A phenylalanine near the C-terminus stands out at this site on the target, a bacterial DUF302 domain-containing protein. An 81-residue minibinder cups its ring between two helices. Every structure and outcome here is a computed view of the interface, with no lab measurement behind it.

Target sequence: MDQMFFESRSRYGFEETVSRLSEIIPEGGWKVIHIHDLQETMRKNGKEVNPVKVIELCKPDYAYRLLSEDTLRIYSNMMPCRISVYEKEDGKTYVSRLNSAMLSSMIGGVVEDVMSQAYRDAESFIFYLIG

Starting binder: GLIERVLKRIKRYAEKYMEENGPDNDLIVLVNEVYDKMEKYLDGKATPEEAIEILEVFKKQYKDEELIKEIDKVIEYLKKQ

The two are predicted to dock like this:
């Protein structure tokens, strides 16, 4: 599987998708760290785009396994996990995320173990939004 | 449509499977991938062959007779595209 990103269509509208993810993520034992409103960022810079938000999420126990080691901290650039929510011209809402399991497999070891588990957890949150 | 209907059946199957057998992250990931590929096909961003491939992967791992019949209808439809 050579896809770098996965995209799924939400069965809900934009605001409801963001709101539901904000509830699903904590229920799954993760934390929502921040939500970037990129449409607002673009508007403040004189640019018009359709709605797009990036949700940063973290499971501290997973993060600790990487951040506590000097030799693994380089991989913090893959952290926190992110789920993007956006609306397309068809009026439908989509979510995207990085194929972190594939990328971490190129590294191996504990990084692959942690990032594969994080990927599977995040996919379980996406599952609630599709269909 | 035919594709949308089978996608809903695949998701319902996964939900029921996990109710009976407990959480299954491999099934969750596969269902999400099936949705991604099939929706890309509907948008003209994936080929019929790619759509068939992910459905065949699902059939090999999850052997529900009734669901397989519905998936096979979609595969036959895709082969004509």
């Amino acid at each position: 599987m050579d896809q770098m990103f996965f995209e799924s269509r939400s069965r809900y509208g934009f605001e409801e998708t963001v709101s539901r993810l904000s509830e699903i993520i904590p229920e799954g034992g993760w934390k929502v760290i921040h939500i970037h409103d990129l449409q607002e960022t673009m508007r403040k810079n004189g640019k018009e785009v359709n709605p797009v938000k990036v949700i940063e999420l973290c499971k501290p126990d997973y993060a600790y396994r990487l951040l506590s080691e000097d030799t693994l901290r380089i991989y913090s650039n893959m952290m926190p996990c992110r789920i993007s929510v956006y609306e397309k011209e068809d009026g439908k809402t989509y979510v995207s995320r990085l194929n972190s399991a594939m990328l971490s497999s190129m590294i191996g070891g504990v990084v692959e173990d942690v990032m594969s588990q994080a990927y599977r957890d995040a996919e379980s949150f996406i599952f609630y939004l599709i269909g | 449509g035919l594709i949308e209907r089978v996608l809903k059946r695949i998701k319902r199957y996964a939900e029921k499977y996990m109710e009976e057998n407990g959480p299954d992250n491999d099934l969750i990931v596969l269902v999400n991938e099936v949705y991604d590929k099939m929706e890309k096909y509907l948008d003209g961003k994936a080929t019929p062959e790619e759509a068939i491939e992910i459905l065949e992967v699902f059939k090999k791992q999850y052997k529900d007779e009734e669901l397989i019949k519905e998936i096979d209808k979609v595969i036959e439809y895709l082969k004509k595209q």

That phenylalanine is the target's Phe127, and the binder surrounds it with Lys11, Ala14, Glu15 and Met18 from helix 1 and Ile28, Val31 and Asn32 from helix 2. Each mutant is built on the template, the best design so far, and compared with it. All mutations are in the binder.

## Mutant 1: positions 29 and 43

Lysine in place of Val29 and isoleucine in place of Asp43 send predicted binding far below the template's. Val29 rests against the target's Tyr119, Arg120 and Glu123, while Asp43 has no lasting contact. The mutant has no reliable pose, but a long, positive side chain beside Arg120 is a plausible problem.

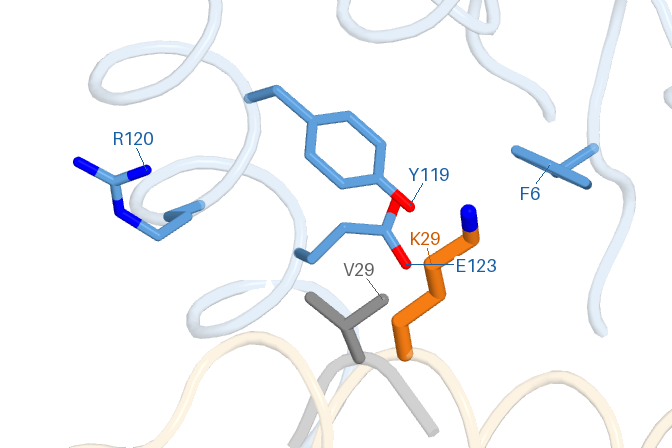
Lysine in place of Val29 near target Tyr119, Arg120 and Glu123, with the old side chain gray, the new one orange and the target's residues blue. These views use one predicted model apiece and draw its polar contacts as dashes; the text goes by what most predictions agree on, which may be fewer bonds.

## Mutant 2: positions 35 and 40

With aspartate in place of Tyr35 and methionine in place of Lys40, the modelled interaction loses strength against the template. Tyr35 covers the target's Ile130 and Gly131, and Lys40 grazes its Gln3. The mutant cannot be placed with confidence, though a carboxylate probably suits that nonpolar patch poorly.

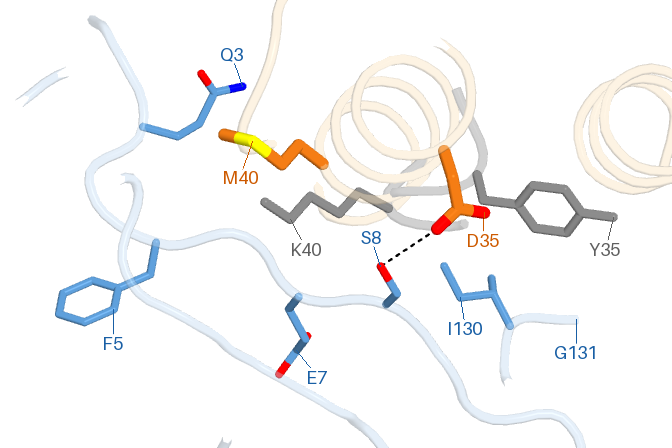
Aspartate in place of Tyr35 and methionine in place of Lys40, with target Gln3, Ile130 and Gly131.

## Mutant 3: positions 25 and 35

Alanine in place of Asn25 with asparagine in place of Tyr35 is expected to bind on par with the template. Ala25 still leans on the target's Arg120, but Asn35 only brushes its Ser8, Ile130 and Gly131. New contacts may compensate: binder Glu33 and Asp36 meet target Phe6, and binder Lys40 hydrogen-bonds to the backbone of target Phe5.

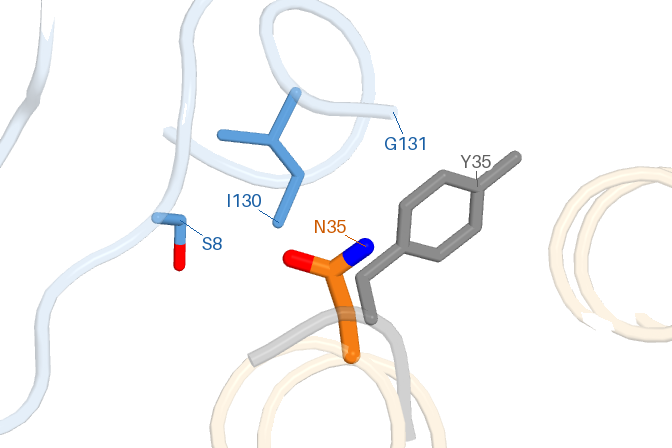
Asparagine in place of Tyr35, with target Ser8, Ile130 and Gly131.

## Mutant 4: positions 35 and 37

The mutant with phenylalanine in place of Tyr35 and proline in place of Lys37 is predicted to bind much worse. No dependable pose emerges. Phenylalanine retains a ring for the target's Ile130, and Lys37 hardly reaches its Gln3, so suspicion falls on the backbone: proline lacks an amide hydrogen and may disrupt helix 2.

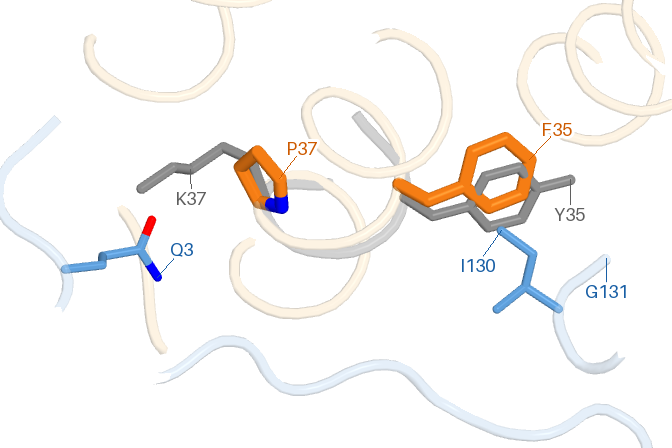
Phenylalanine in place of Tyr35 and proline in place of Lys37, laid onto the template's pose, with target Gln3, Ile130 and Gly131.

## Mutant 5: positions 32 and 39

With lysine in place of Asn32 and glycine in place of Glu39, much of the predicted affinity is lost. Asn32 hydrogen-bonds to both the side chain and backbone of target Glu123, and Glu39 to the backbone of target Arg9. The new pose is uncertain, but lysine seems too long to copy asparagine, and glycine has no side chain to offer.

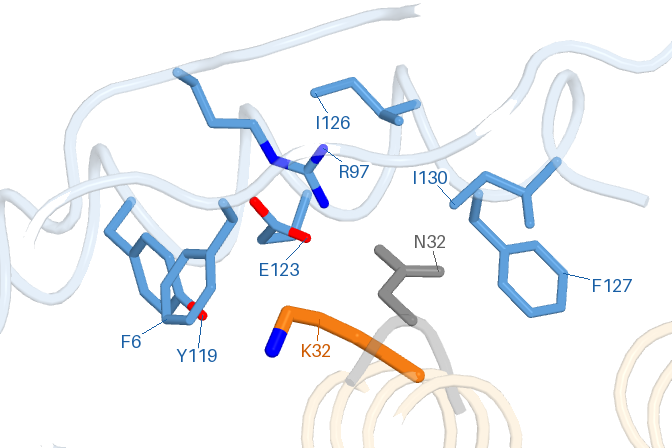
Lysine in place of Asn32, with target Glu123, Ile126 and Phe127.

## Mutant 6: positions 28 and 33

For tryptophan in place of both Ile28 and Glu33, computed binding deteriorates relative to the template. Trp28 keeps the contacts with target Ser124 and Phe127, and Trp33 reaches target Phe6, where glutamate only skims Met1 and Tyr119. However, binder Glu39 loses its bond to the target's Arg9 backbone, perhaps because the bulky rings change how helix 2 sits.

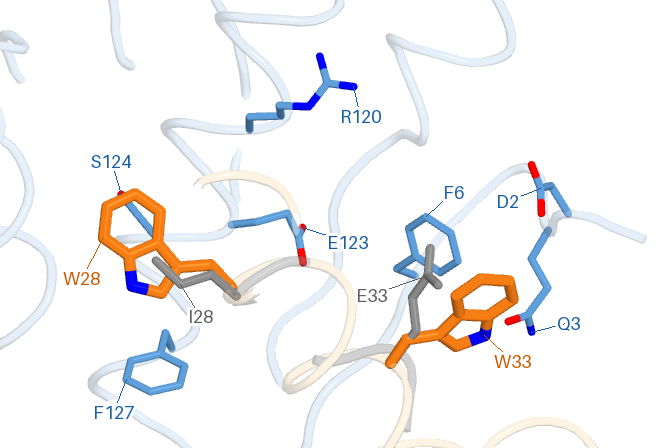
Tryptophan in place of Ile28 and Glu33, with target Phe6, Ser124 and Phe127.

## Mutant 7: positions 35 and 66

Phenylalanine in place of Tyr35 and aspartate in place of Glu66 bring predicted binding up. Phe35 covers target Ile130 and Gly131 as tyrosine does, and position 66, on helix 4, has no lasting contact either way. Dropping the hydroxyl may suit this nonpolar patch, though the contacts do not explain the gain. The result also points to proline as the trouble in mutant 4. Both mutations join the template.

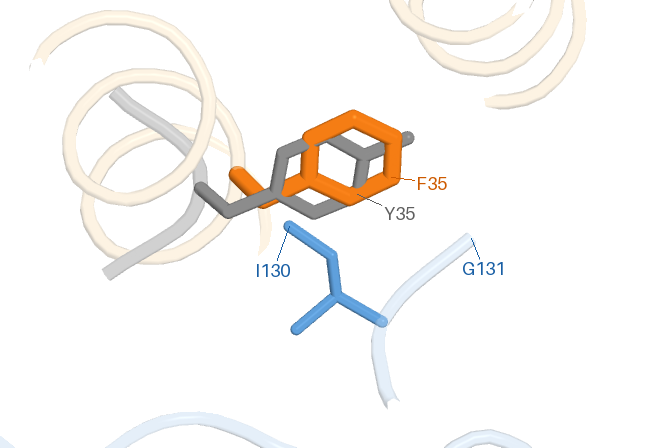
Phenylalanine in place of Tyr35, with target Ile130 and Gly131.

## Mutant 8: positions 11 and 37

With glycine in place of Lys11 and glutamine in place of Lys37, the modelled interaction weakens sharply. Despite the like charge of target Arg11 nearby, binder Lys11 lies against target Phe127 and hydrogen-bonds to the backbone there and at Ile130. Lys37 has no steady partner. The mutant finds no convincing pose, plausibly because glycine gives up those bonds and loosens helix 1.

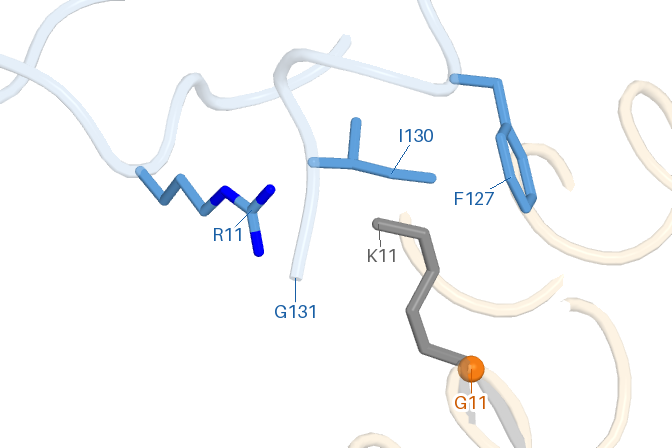
Glycine in place of Lys11, laid onto the template's pose, with target Arg11, Phe127 and Ile130.

## Mutant 9: positions 25 and 40

Serine in place of Asn25 with arginine in place of Lys40 is expected to bind more strongly than the template. Ser25 adds a hydrogen bond to the existing contact with target Arg120. Arg40 settles against target Gln3, which lysine only grazes, and bonds to the backbone of target Phe5.

Binder Asp36 also picks up the target's Gln3, Phe6 and Glu7, while binder Glu39 loses a salt bridge to target Arg9. The added bonds along helix 2 apparently outweigh that loss, and both mutations are carried forward.

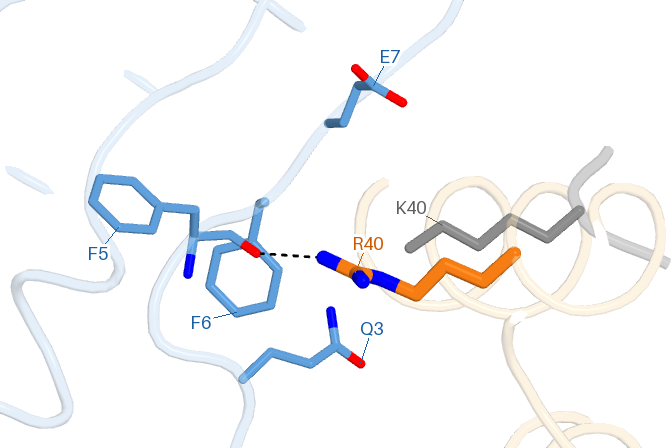
Arginine in place of Lys40, with target Gln3, Phe5, Phe6 and Glu7.

## Mutant 10: positions 25 and 33

The mutant with proline in place of Ser25 and alanine in place of Glu33 is predicted to bind worse. Pro25 touches target Arg120 without the hydrogen bond, and Ala33 gives up faint contacts with target Phe6 and Tyr119. Binder Asp36 also lets go of its new partners, so the cost may be spread along the helix.

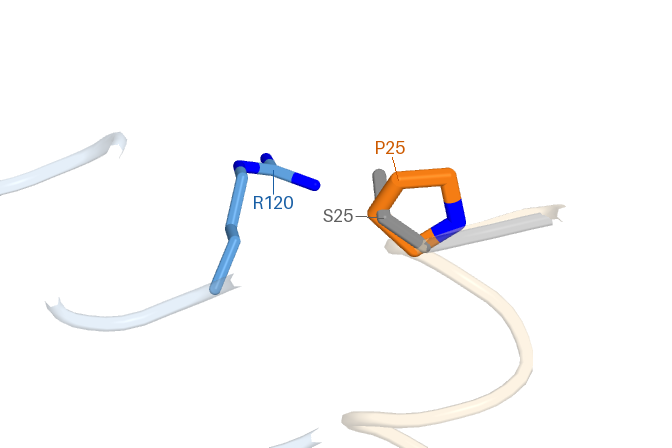
Proline in place of Ser25, with target Arg120.

## Mutant 11: positions 11 and 32

With tyrosine in place of Lys11 and phenylalanine in place of Asn32, computed affinity falls steeply. Tyr11 preserves lysine's bonds to the target backbone. Phe32 presses against target Glu123, Ile126, Phe127 and Ile130 but cannot make asparagine's hydrogen bonds. Meanwhile, binder Val29 leaves Glu123, and binder Phe35 leaves its patch. The extra nonpolar contact seems a poor trade.

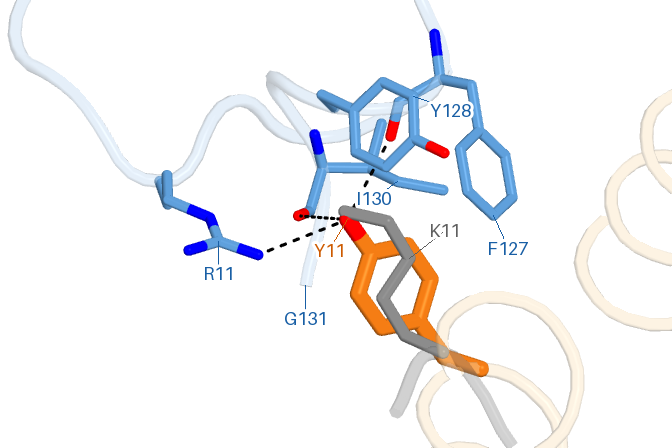
Tyrosine in place of Lys11, with target Arg11, Phe127 and Ile130.

## Mutant 12: positions 18 and 31

For isoleucine in place of both Met18 and Val31, predicted binding deteriorates greatly. Both positions still touch target Phe127, but the pose shifts, separating binder Lys11, Val29 and Asp36 from their packing partners, target Ile130, Glu123 and Phe6. The pocket for the ring seems sensitive to shape even when it stays hydrophobic.

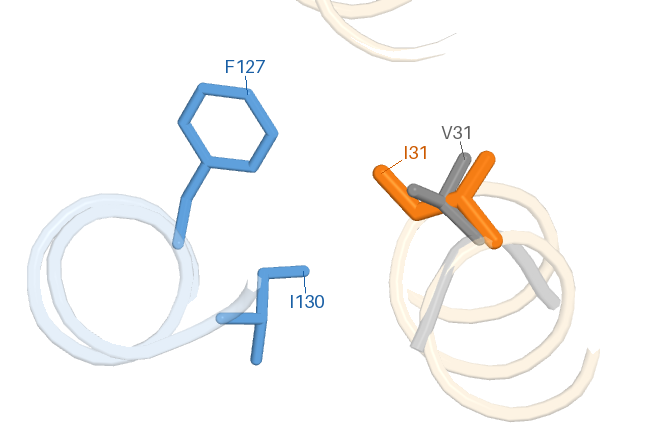
Isoleucine in place of Val31, with the old binder laid onto the new pose beside target Phe127 and Ile130.

## Mutant 13: positions 25 and 37

Alanine in place of Ser25 and glutamate in place of Lys37 drive predicted binding far down. Ala25 loses the hydrogen bond to target Arg120, and Glu37 loses the one lysine makes to target Gln3 in this template. Binder Glu39 and Arg40 also release the target backbone. Since mutant 3 tolerates Ala25, the charge reversal may matter more.

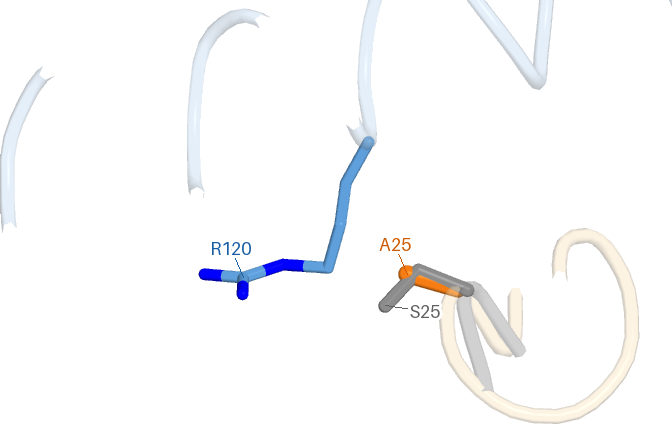
Alanine in place of Ser25, with target Arg120.

## Mutant 14: positions 26 and 29

With lysine in place of Asp26 and alanine in place of Val29, the modelled interaction loses much of its strength. Asp26's salt bridge to target Arg120 disappears, and alanine scarcely reaches valine's partners, target Tyr119 and Glu123. Helix 1 loses some packing too. Both the reversed charge and the smaller side chain could contribute.

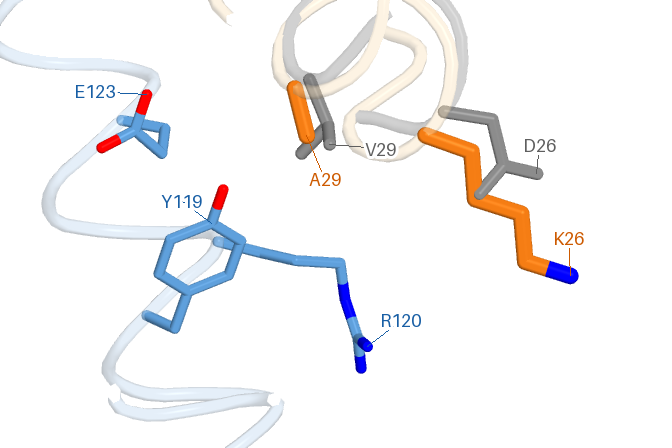
Alanine in place of Val29 and lysine in place of Asp26, with target Tyr119, Arg120 and Glu123.

## Mutant 15: positions 26 and 39

Glutamate in place of Asp26 with leucine in place of Glu39 is expected to bind about as well as the template, which stays unchanged. Target Arg120 loses both the salt bridge and its hydrogen bond to binder Ser25. Leu39 swaps the bond to target Arg9 for packing against target Glu7, Ser8 and Tyr94, which may offset those losses.

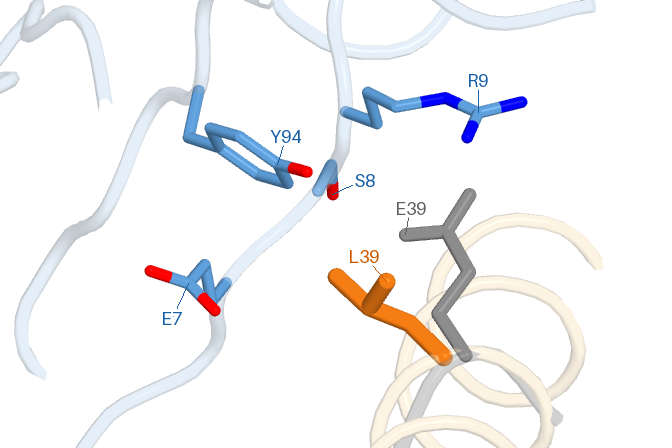
Leucine in place of Glu39, with target Glu7, Ser8, Arg9 and Tyr94.

## Mutant 16: positions 36 and 37

The mutant with serine in place of Asp36 and arginine in place of Lys37 is predicted to bind better, and becomes the template. Ser36 keeps the bond to the target's Glu7 backbone but drops its Gln3 and Phe6. Arg37 gives up Gln3 to graze target Met1, and binder Arg40 loses its bond to target Phe5. These thinner contacts do not explain the gain.

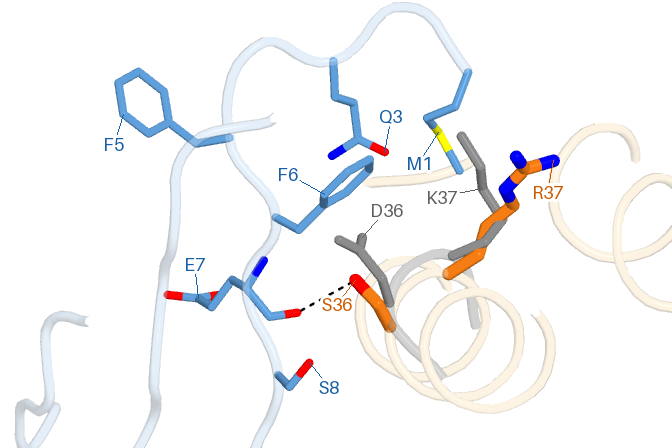
Serine in place of Asp36 and arginine in place of Lys37, with target Met1, Gln3, Phe6 and Glu7.

## Mutant 17: positions 15 and 32

With lysine in place of Glu15 and tyrosine in place of Asn32, a great deal of predicted affinity is lost. Glu15 borders target Phe127, and Asn32 holds target Glu123. There is no trustworthy pose to inspect, but tyrosine is unlikely to reproduce the compact amide's hydrogen bonds.

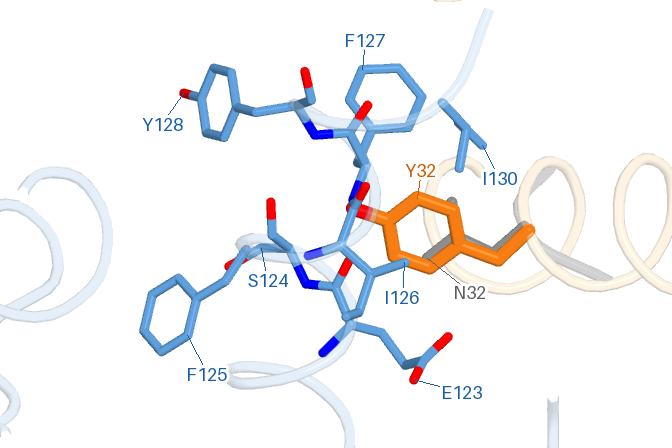
Tyrosine in place of Asn32, laid onto the template's pose, with target Glu123, Ile126 and Phe127.

## Mutant 18: positions 18 and 32

For phenylalanine in place of Met18 and tyrosine in place of Asn32, computed binding deteriorates severely. The pose is again unresolved. A rigid ring may crowd target Phe127 where flexible methionine fits, but Tyr32, shared with the previous mutant, is the common suspect.

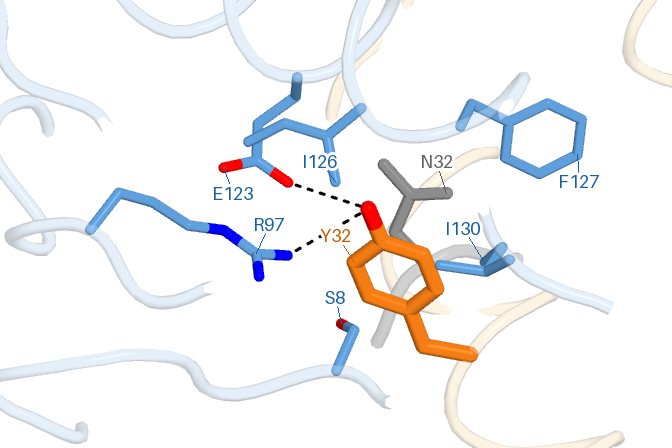
Tyrosine in place of Asn32, with target Arg97, Glu123 and Phe127.

## Mutant 19: positions 8 and 32

Glutamate in place of Lys8 and serine in place of Asn32 leave predicted binding far below the template's, with no reliable pose. Lys8 has no lasting target contact, which points toward position 32. Serine may be too short to reach both parts of target Glu123, so being small and polar is apparently not enough.

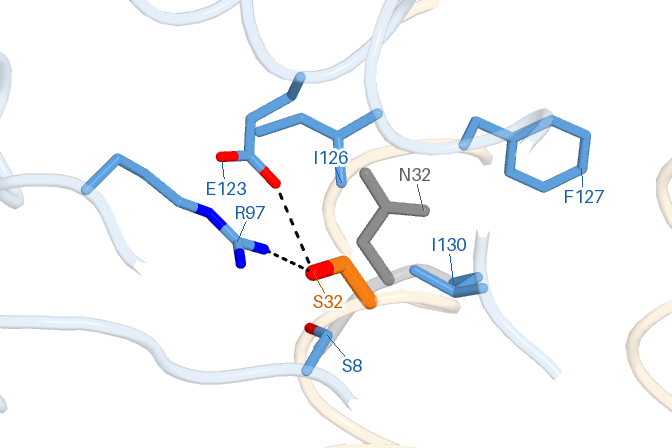
Serine in place of Asn32, with target Arg97, Glu123 and Phe127.

## What the target wants

The best design is mutant 16, which differs from the start by Ser25, Phe35, Ser36, Arg37, Arg40 and Asp66. It is predicted to bind far better than the starting binder, with a confidently modelled interface.

Final binder: GLIERVLKRIKRYAEKYMEENGPDSDLIVLVNEVFSRMERYLDGKATPEEAIEILEVFKKQYKDEDLIKEIDKVIEYLKKQ

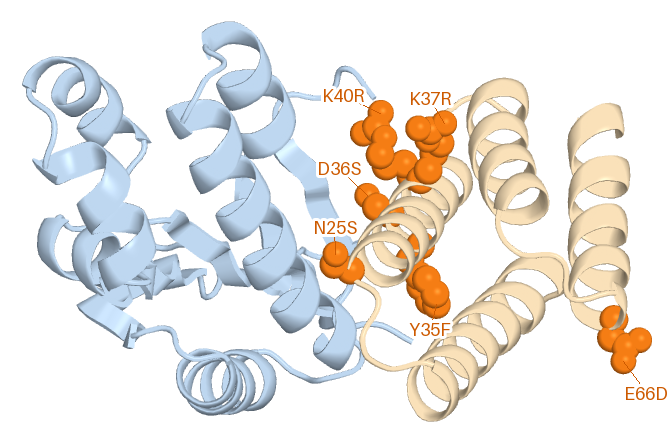
The final complex, with the target pale blue, the binder pale orange and the side chains that differ from the start as orange spheres.

The predictions favor a closely fitted pocket for target Phe127, lined by binder Ala14, Glu15, Met18, Ile28 and Val31, with Lys11 bonding to the nearby target backbone. They also favor Asn32 and Val29 against target Glu123. Every mutant that replaces either fares far worse, though each carries a second mutation.

Along helix 2, the preferred set is phenylalanine at 35 over target Ile130 and Gly131, serines at 25 and 36 bonding to target Arg120 and the Glu7 backbone, and arginines at 37 and 40 near the target's N-terminus. These gains come from paired mutations, so none earns credit alone. Binder Asp26 and Glu39 make polar contacts but can change together to glutamate and leucine at no clear cost.

The predictions argue against proline or glycine within the contact helices, reshaping the phenylalanine pocket, reversing the charge at 26 or 37, and adding large rings at the expense of hydrogen bonds.